User: The target is a bacterial thioredoxin-dependent peroxiredoxin.

Target sequence: MSLLQNGQIFPHLEVPGVGGGTISLPDDLAGSFGVVLFYRGSWCPYCNAQLAAYSRASDRFEKLGIKVVALSVDDEATSLALVDKHHLSFPVGHSADADKVAAATGAYTNTDPHHLQSTGFVLAPDARIMTAVYSSGAIGRLVAEDVAGLVEYAKSQS

Starting binder: SNLTDEEYVELFKEDVEQFIDEYREEPNEANLREIYDFVRFIADNVDEEIAEKLEEYVEEALQ

Here is the predicted structure of the unmutated complex.
């Protein structure tokens, strides 16, 4: 059993970040609401569209106290090109080990070519999972507008 | 994000071209549907007005 459940603390993951340094989850998001996105690769039109949607939402997310991190198996050069193409406003991890990420989180993977399938998590400021979306393919993704709505609801309950 | 909605439309035209090219290579109902599935994905996940402009591009490209 490896699917993460609501209320669980998000497991520790490290991946190198585009532009240098290491992305360390959940610590890099702690203290804010967080979004963690696993995407299939820069070759995927649905991944491009999803990441663009989160970048387009960045002002609203800042006002709501939401930070975003995305990651994939793509190498650094490929990931940097995607960041530059969309002017992505959030950290992007590269060179993720799909099998290690899947073992820690329950994410689906593809074997050949080897990559993560689309997966999304919304984290509370204490790193506990508020929702998880697991896709086995290109669609069925965590939607930026739904994240904004969920966080607005959560804030209204405190 | 520094990108304007018009700049997003231009980027998504590049993405939808993958589906348009597949349809041109093999014109069948499933490949045609995939083009419009992507347009709908943009409407549902990004913005309805951007999707509308992308659909206009698709319709011109398929004439």
């Amino acid at each position: 059993m490896s699917l993460l459940q609501n209320g669980q603390i998000f497991p520790h993951l490290e991946v190198p970040g585009v532009g240098g340094g290491t992305i360390s989850l959940p610590d890099d998001l702690a203290g804010s609401f967080g979004v963690v996105l696993f995407y299939r690769g820069s070759w995927c039109p649905y991944c491009n569209a999803q990441l663009a949607a989160y970048s387009r939402a960045s002002d609203r997310f800042e006002k709501l106290g939401i930070k975003v991190v995305a990651l994939s198996v793509d190498d650094e050069a490929t990931s940097l090109a995607l960041v530059d193409k969309h002017h992505l406003s959030f950290p992007v991890g590269h060179s993720a080990d799909a099998d290690k990420v899947a073992a820690a989180t329950g994410a689906y993977t593809n074997t050949d070519p080897h990559h993560l399938q689309s997966t999304g998590f919304v984290l509370a400021p204490d790193a506990r999972i508020m929702t998880a979306v697991y896709s086995s393919g290109a669609i069925g993704r965590l939607v930026a507008e739904d994240v904004a709505g969920l966080v607005e609801y959560a804030k209204s309950q405190s | 994000s520094n990108l304007t909605d018009e700049e997003y439309v231009e980027l998504f035209k590049e993405d939808v071209e993958q589906f348009i090219d597949e349809y041109r290579e093999e014109p069948n109902e499933a490949n045609l549907r995939e083009i419009y599935d992507f347009v709908r994905f943009i409407a549902d996940n990004v913005d309805e007005e951007i999707a509308e402009k992308l659909e206009e591009y698709v319709e011109e490209a398929l004439q």

Model: All structures and outcomes here are computed predictions, and none is confirmed by experiment.

User: The first trial makes the binder mutations F12Y and I42L. Phe12, in helix 1, rests on target Ala49 and Ala52, while Ile42, in helix 2, grazes Ala49. What happens?

Model: The pair is predicted to bind much worse, so the starting design remains the reference. Both new residues keep those contacts, but binder Phe41 loses target Ala49. A hydroxyl may be unwelcome against nonpolar alanines, though Leu42 could also be responsible.

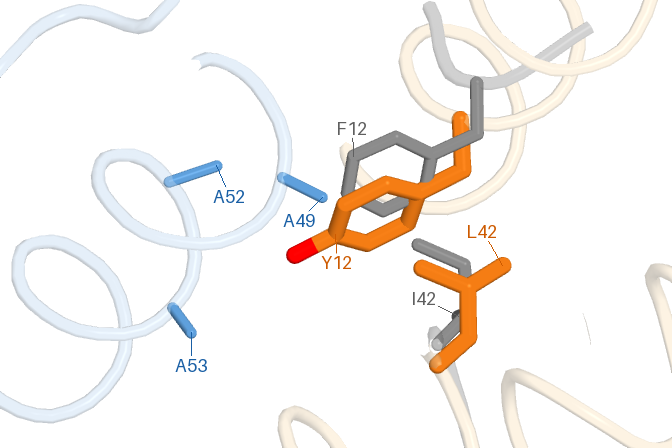
F12Y and I42L by target Ala49, Ala52 and Ala53, with old side chains gray, new ones orange and target residues blue. Each close-up shows one of several predicted models, with close polar atoms joined by dashes; the text counts only contacts that most of the models share.

User: What about Y8W with Q18Y? In helix 1, Tyr8 lies against target Ala52 and Arg56, and Gln18 against target Pro45.

Model: This is expected to be a far weaker binder. Trp8 and Tyr18 keep the same partners, yet binder Leu3 loses target His86 and binder Leu11 loses target Lys85. The added bulk may shift the helix.

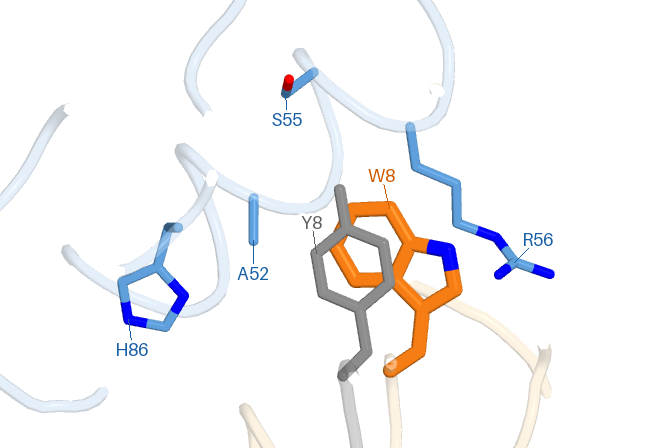
Y8W with target Ala52, Ser55, Arg56 and His86.

User: And L11F with F38W? Leu11, in helix 1, meets target Lys85 and His86; Phe38, in helix 2, covers target Pro45, Tyr46 and Ala49.

Model: Together they are predicted to be neutral, and the reference stays. Phe11 retains only target Lys85. Trp38 gives up target Ala49 but hydrogen-bonds to the backbone of Pro45, and binder Glu14 gains a salt bridge to target Lys85. Gains and losses may cancel.

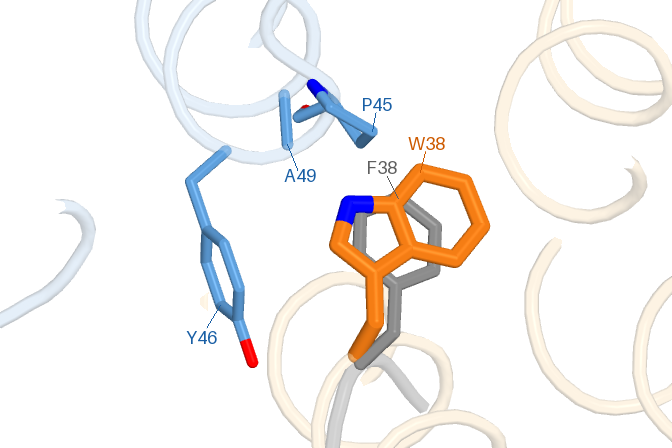
F38W beside target Pro45, Tyr46 and Ala49.

User: Next is F41L with V46E, both in helix 2. Phe41 contacts target Tyr46, Ala49 and Arg141. Val46 touches target Ala49, and its backbone hydrogen-bonds to target Arg56.

Model: These mutations are expected to hurt badly. No reliable bound arrangement emerges, so new contacts cannot be described. Removing a ring and placing a charge near an alanine are both plausible causes.

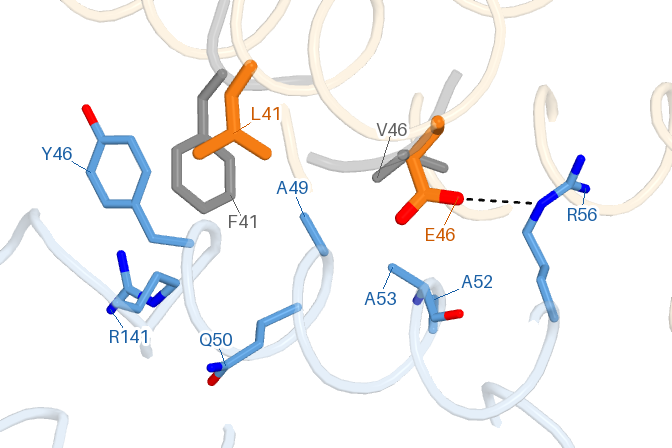
F41L and V46E with target Tyr46, Ala49, Gln50, Ala52, Ala53, Arg56 and Arg141.

User: How does I42V do alone, given that Ile42 only brushes target Ala49?

Model: Predicted binding is essentially unchanged, so it is not adopted. Val42 makes the same light contact, suggesting that the missing methyl group contributes little.

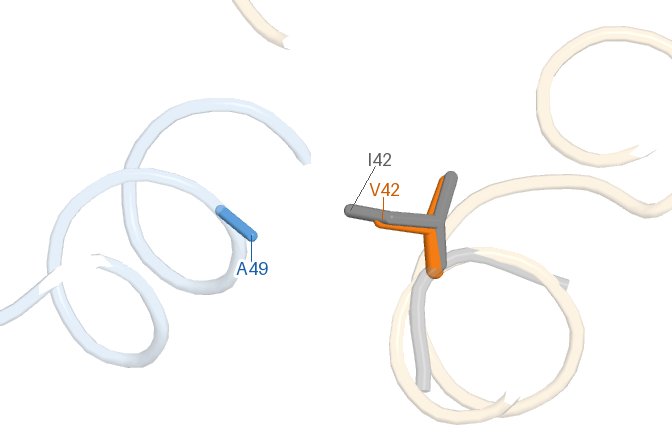
I42V next to target Ala49.

User: What of L11S with V46Q? Leu11 leans on target Lys85 and His86, and Val46 engages target Ala49 and Arg56.

Model: The design is predicted to bind far worse. Ser11 hardly reaches its partners. Gln46 hydrogen-bonds to the backbone of target Ala49 and touches Ala53, but the bond to Arg56 is gone. One new polar contact probably cannot repay the loss of two hydrophobic side chains.

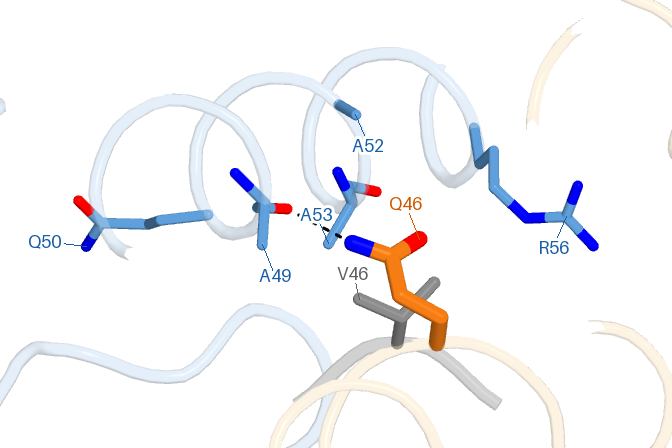
V46Q among target Ala49, Gln50, Ala52, Ala53 and Arg56.

User: Now V46Y with I50D. Val46 has those same target partners, Ala49 and Arg56, and Ile50, in helix 3, lies against Arg56.

Model: This combination is predicted to be strongly deleterious. Binder Tyr46 contacts target Ala52, Ala53 and Arg56, and Asp50 forms a salt bridge with that arginine. However, the backbone bond from position 46 disappears, and binder Asp47 no longer packs against the arginine. The ring may be too large here, or the extra acid may compete with Asp47.

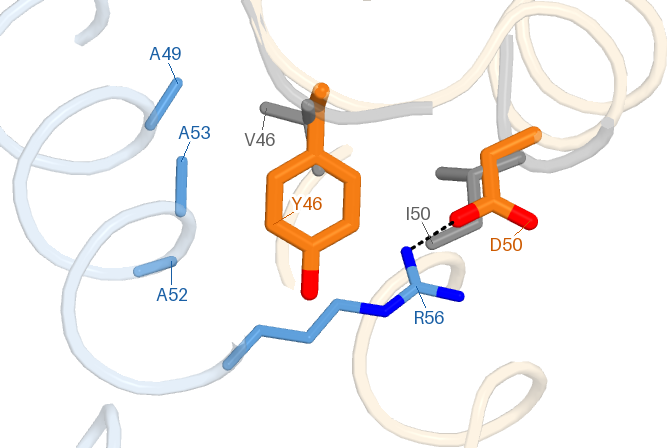
V46Y and I50D near target Ala49, Ala52, Ala53 and Arg56.

User: What do L3S and Q18M do? Leu3, in the N-terminal loop, rests on target His86 and His87, and Gln18 on target Pro45.

Model: A much weaker binder is expected. Met18 still meets the proline, whereas Ser3 has no lasting target contact. Losing the leucine's cover over the histidines is a likely cost, although methionine may contribute.

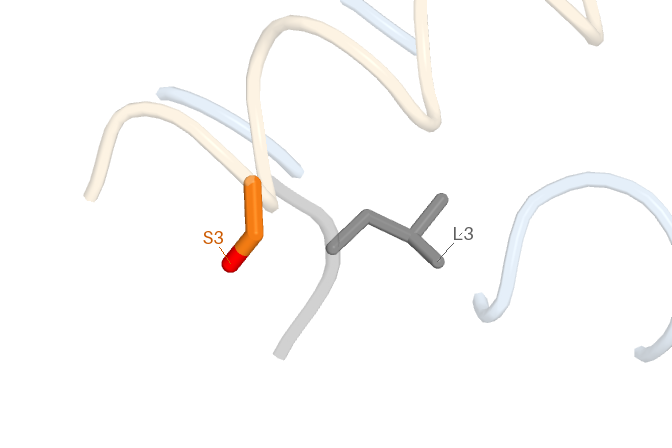
L3S, with the old binder overlaid on the new pose and no target residue near enough to draw.

User: How about Y8P with N45L? Tyr8 contacts target Ala52 and Arg56, while Asn45, in helix 2, skims target Ala53 and Val143.

Model: They are expected to hurt considerably. Leu45 reaches target Gln50, Arg141 and Val143, but Pro8 loses target Ala52, and binder Asp5 loses its salt bridge to target Arg56. Proline lacks a backbone NH and may distort helix 1, masking any benefit from the leucine.

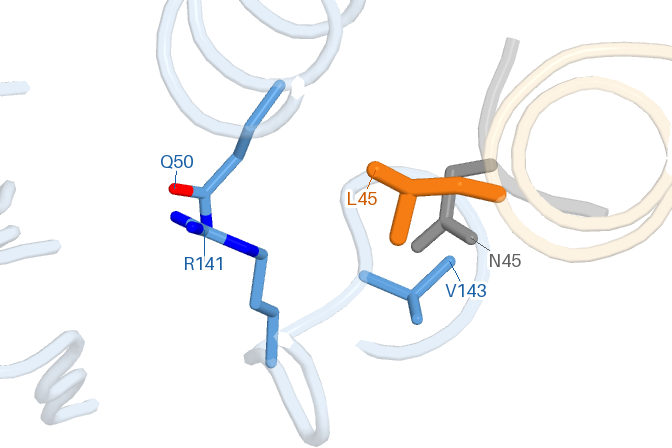
N45L with target Gln50, Arg141 and Val143.

User: And F12L by itself, replacing the ring that sits on target Ala49 and Ala52?

Model: It is predicted to bind worse. Leu12 reaches only Ala49, and binder Phe41 and Val46 both lose contact with that target residue. Alanines leave a shallow surface, which a broad ring probably fills better than leucine does.

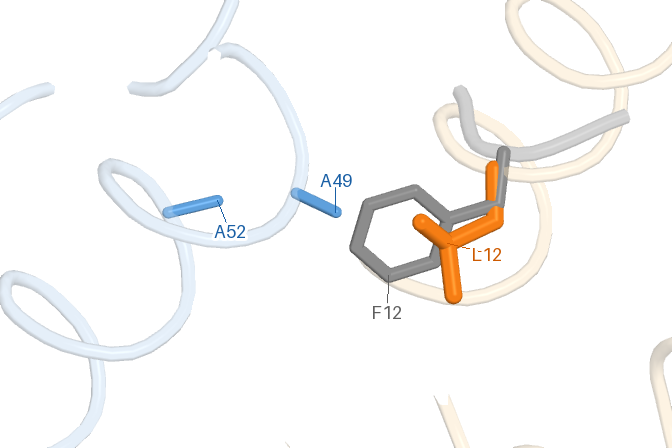
F12L beside target Ala49 and Ala52.

User: The next trial pairs L3D with D15S. Leu3 covers target His86 and His87; Asp15, in helix 1, touches target Pro45 and forms a salt bridge with target Lys85.

Model: The pair is predicted to be deleterious. Asp3 makes no stable contact, and Ser15 only grazes target Pro45 and Asn48. Hydrophobic packing and a charge pair vanish together, so either loss could matter.

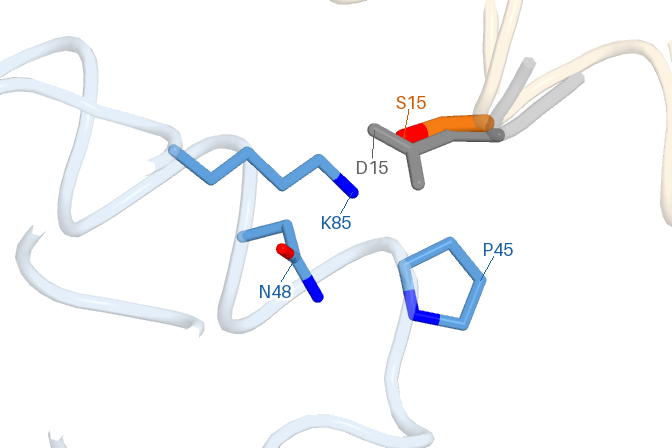
D15S near target Pro45, Asn48 and Lys85.

User: What if F41L comes alone? Phe41 spans target Tyr46, Ala49 and Arg141.

Model: Even alone, it is expected to give a far weaker binder. Leu41 holds only target Tyr46, and binder Val46 loses its backbone bond to target Arg56. This site seems to need an aromatic ring's reach, and the mutation could account for much of the predicted loss when it accompanied V46E.

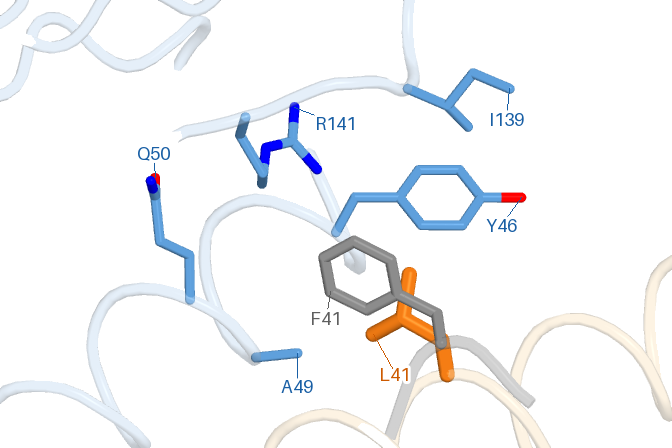
F41L with target Tyr46, Ala49, Gln50, Ile139 and Arg141.

User: What about N45H with E55K? Asn45 lightly touches target Ala53 and Val143, and Glu55, in helix 3, has no regular target contact.

Model: This design is predicted to bind better and becomes the reference, carrying both mutations forward. His45 packs against target Arg141 and Val143, while Lys55 stays off the interface. Fuller packing by the histidine is a plausible reason, but the charge reversal could act indirectly.

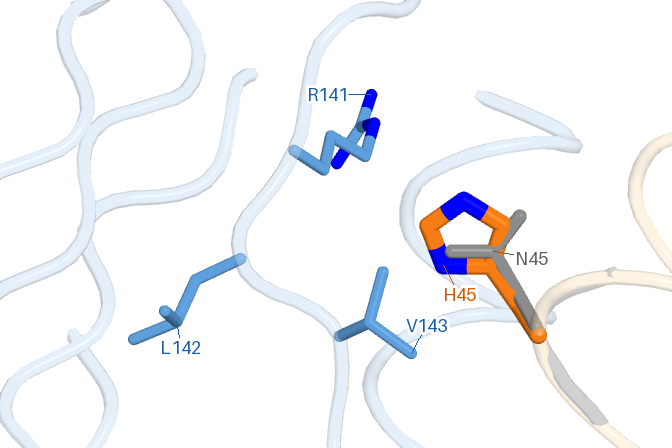
N45H beside target Arg141, Leu142 and Val143.

User: On that reference, how do F12Y and I50M fare? Phe12 lies over target Ala49 and Ala52, and Ile50 now only grazes target Arg56.

Model: They are predicted to be highly deleterious. Tyr12 keeps both alanines and Met50 packs against the arginine, but binder His45 loses target Arg141 and binder Val46 loses its backbone bond to target Arg56. Both trials containing Tyr12 fare poorly, which casts suspicion on its hydroxyl without isolating it.

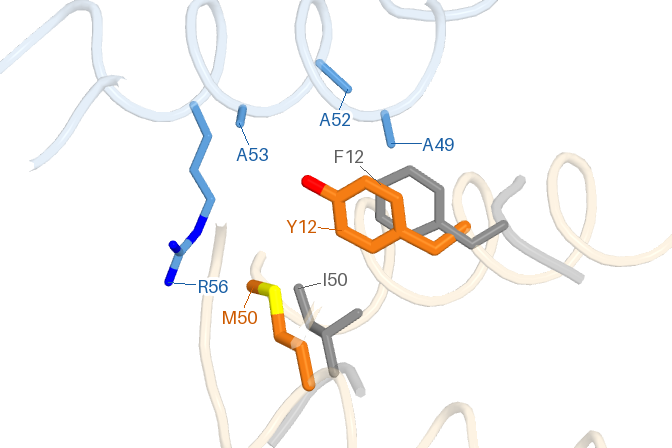
F12Y and I50M with target Ala49, Ala52, Ala53 and Arg56.

User: And L11G with Q18M? Leu11 contacts target Lys85 and His86, and Gln18 contacts target Pro45.

Model: The expected result is a weaker binder. Met18 stays on the proline, but Gly11 scarcely touches target Lys85. Glycine removes the packing side chain and tends to loosen helices, though Met18 may share the blame.

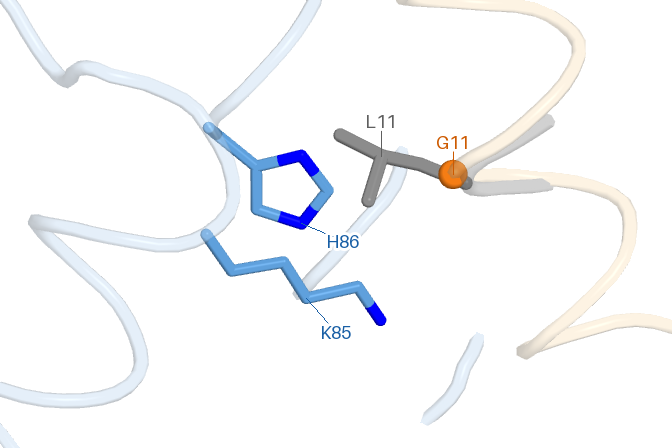
L11G near target Lys85 and His86.

User: What happens with L11I and E14D? Leu11 sits against target Lys85 and His86, and Glu14, also in helix 1, brushes that lysine.

Model: These are expected to hurt. Ile11 keeps both partners, while the shorter Asp14 loses its faint contact. The contacts explain little here; both replacements are poorer helix formers, which may matter.

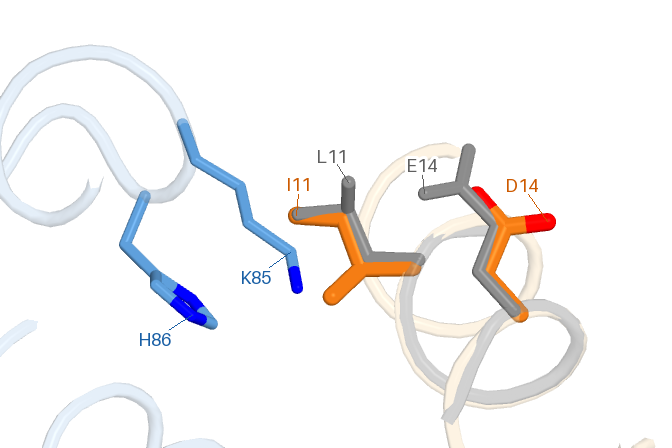
L11I and E14D by target Lys85 and His86.

User: How does F12L behave in the current reference, where Phe12 still covers target Ala49 and Ala52?

Model: Here it is predicted to bind much worse. Leu12 again misses Ala52, binder Phe41 loses target Ala49, and binder Val46 and Asp47 lose contacts with target Arg56. Two isolated comparisons now suggest that the ring helps seat its neighbors.

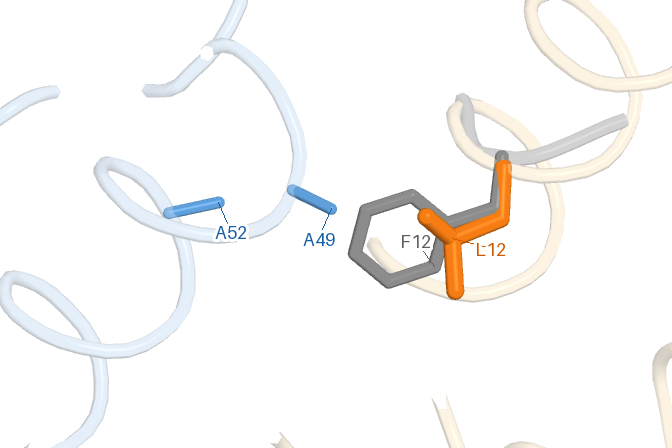
F12L against target Ala49 and Ala52.

User: What about S1Q with D44N? Ser1, at the N-terminus, just reaches target His87, and Asp44, in helix 2, just reaches target Val143.

Model: The predicted effect is neutral, and neither is kept. Gln1 makes a backbone hydrogen bond to the histidine, while Asn44 still only skims the valine. Both positions are peripheral, and a bond at a flexible chain end probably adds little.

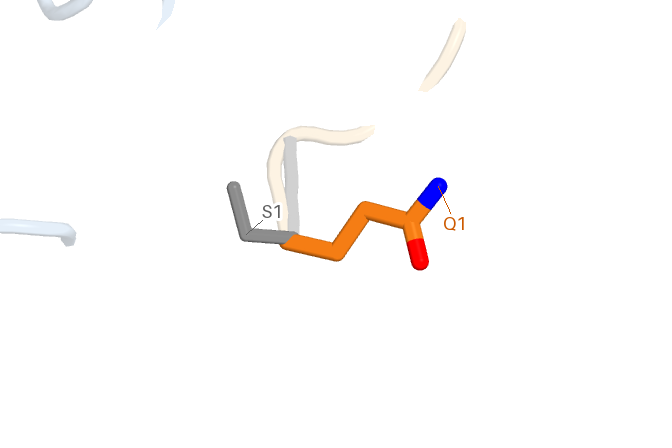
S1Q, with no target residue close enough to be shown.

User: And F41Y alone? Phe41 rests against target Tyr46, Ala49 and Arg141.

Model: This mutation is predicted to be beneficial and joins the reference. Tyr41 keeps target Tyr46 and Ala49, though it and binder His45 both lose target Arg141. Binder Asp15 trades its salt bridge with target Lys85 for a hydrogen bond to target Asn48, and binder Gln18 bonds to the backbone of target Trp43. Tyrosine preserves the ring that leucine lacks and may subtly reseat the binder, but the contacts show no direct role for its hydroxyl.

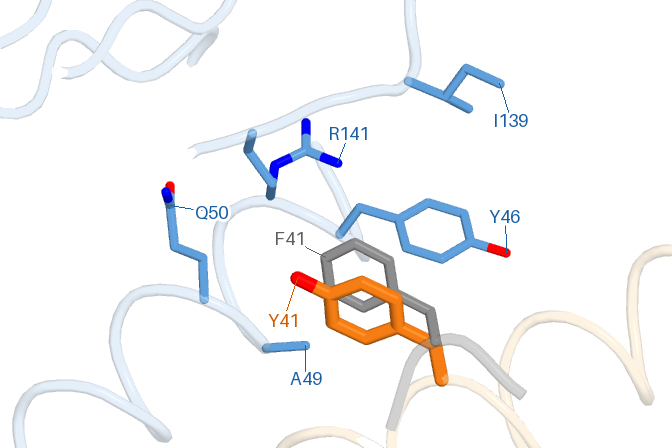
F41Y with target Tyr46, Ala49, Gln50, Ile139 and Arg141.

User: Which design is best overall, and what does this target want from a binder?

Model: The best carries F41Y, N45H and E55K. It is expected to be a stronger binder than the start and has a confidently modelled interface.

Final binder: SNLTDEEYVELFKEDVEQFIDEYREEPNEANLREIYDFVRYIADHVDEEIAEKLKEYVEEALQ

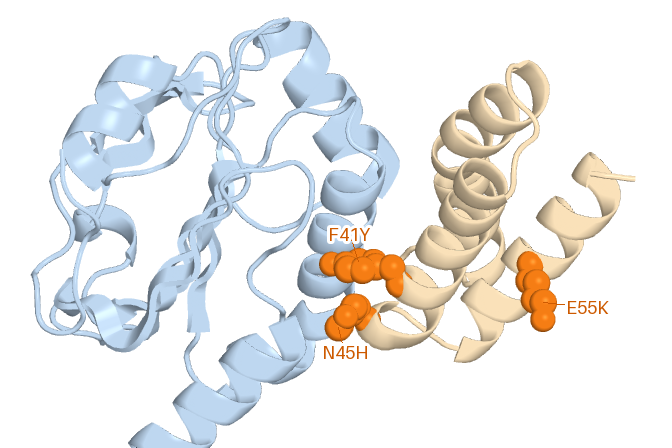
The whole final complex, with the target pale blue, the binder pale orange and side chains that differ from the start as orange spheres.

The predictions favor an aromatic core over target Pro45, Tyr46, Ala49 and Ala52, supplied by binder Tyr8, Phe12, Phe19, Phe38 and Tyr41. The clearest evidence is for phenylalanine at position 12 and an aromatic ring at 41, preferably tyrosine.

Around that core, they favor leucines at binder positions 3 and 11 against target Lys85, His86 and His87, and histidine at 45 against target Val143, although these preferences come from paired mutations. In the best model, binder Asp5 and Asp47 pair with target Arg56, while binder Asp15 and Gln18 hydrogen-bond to target Asn48 and Trp43. Position 42 accepts isoleucine or valine.

The predictions argue most directly against leucine at binder positions 12 and 41. With less certainty, they disfavor tyrosine at 12, proline or tryptophan at 8, small or polar residues at 3 and 11, and larger, more polar replacements for Val46. New contacts at the rim seem to offer little when the central packing is disturbed.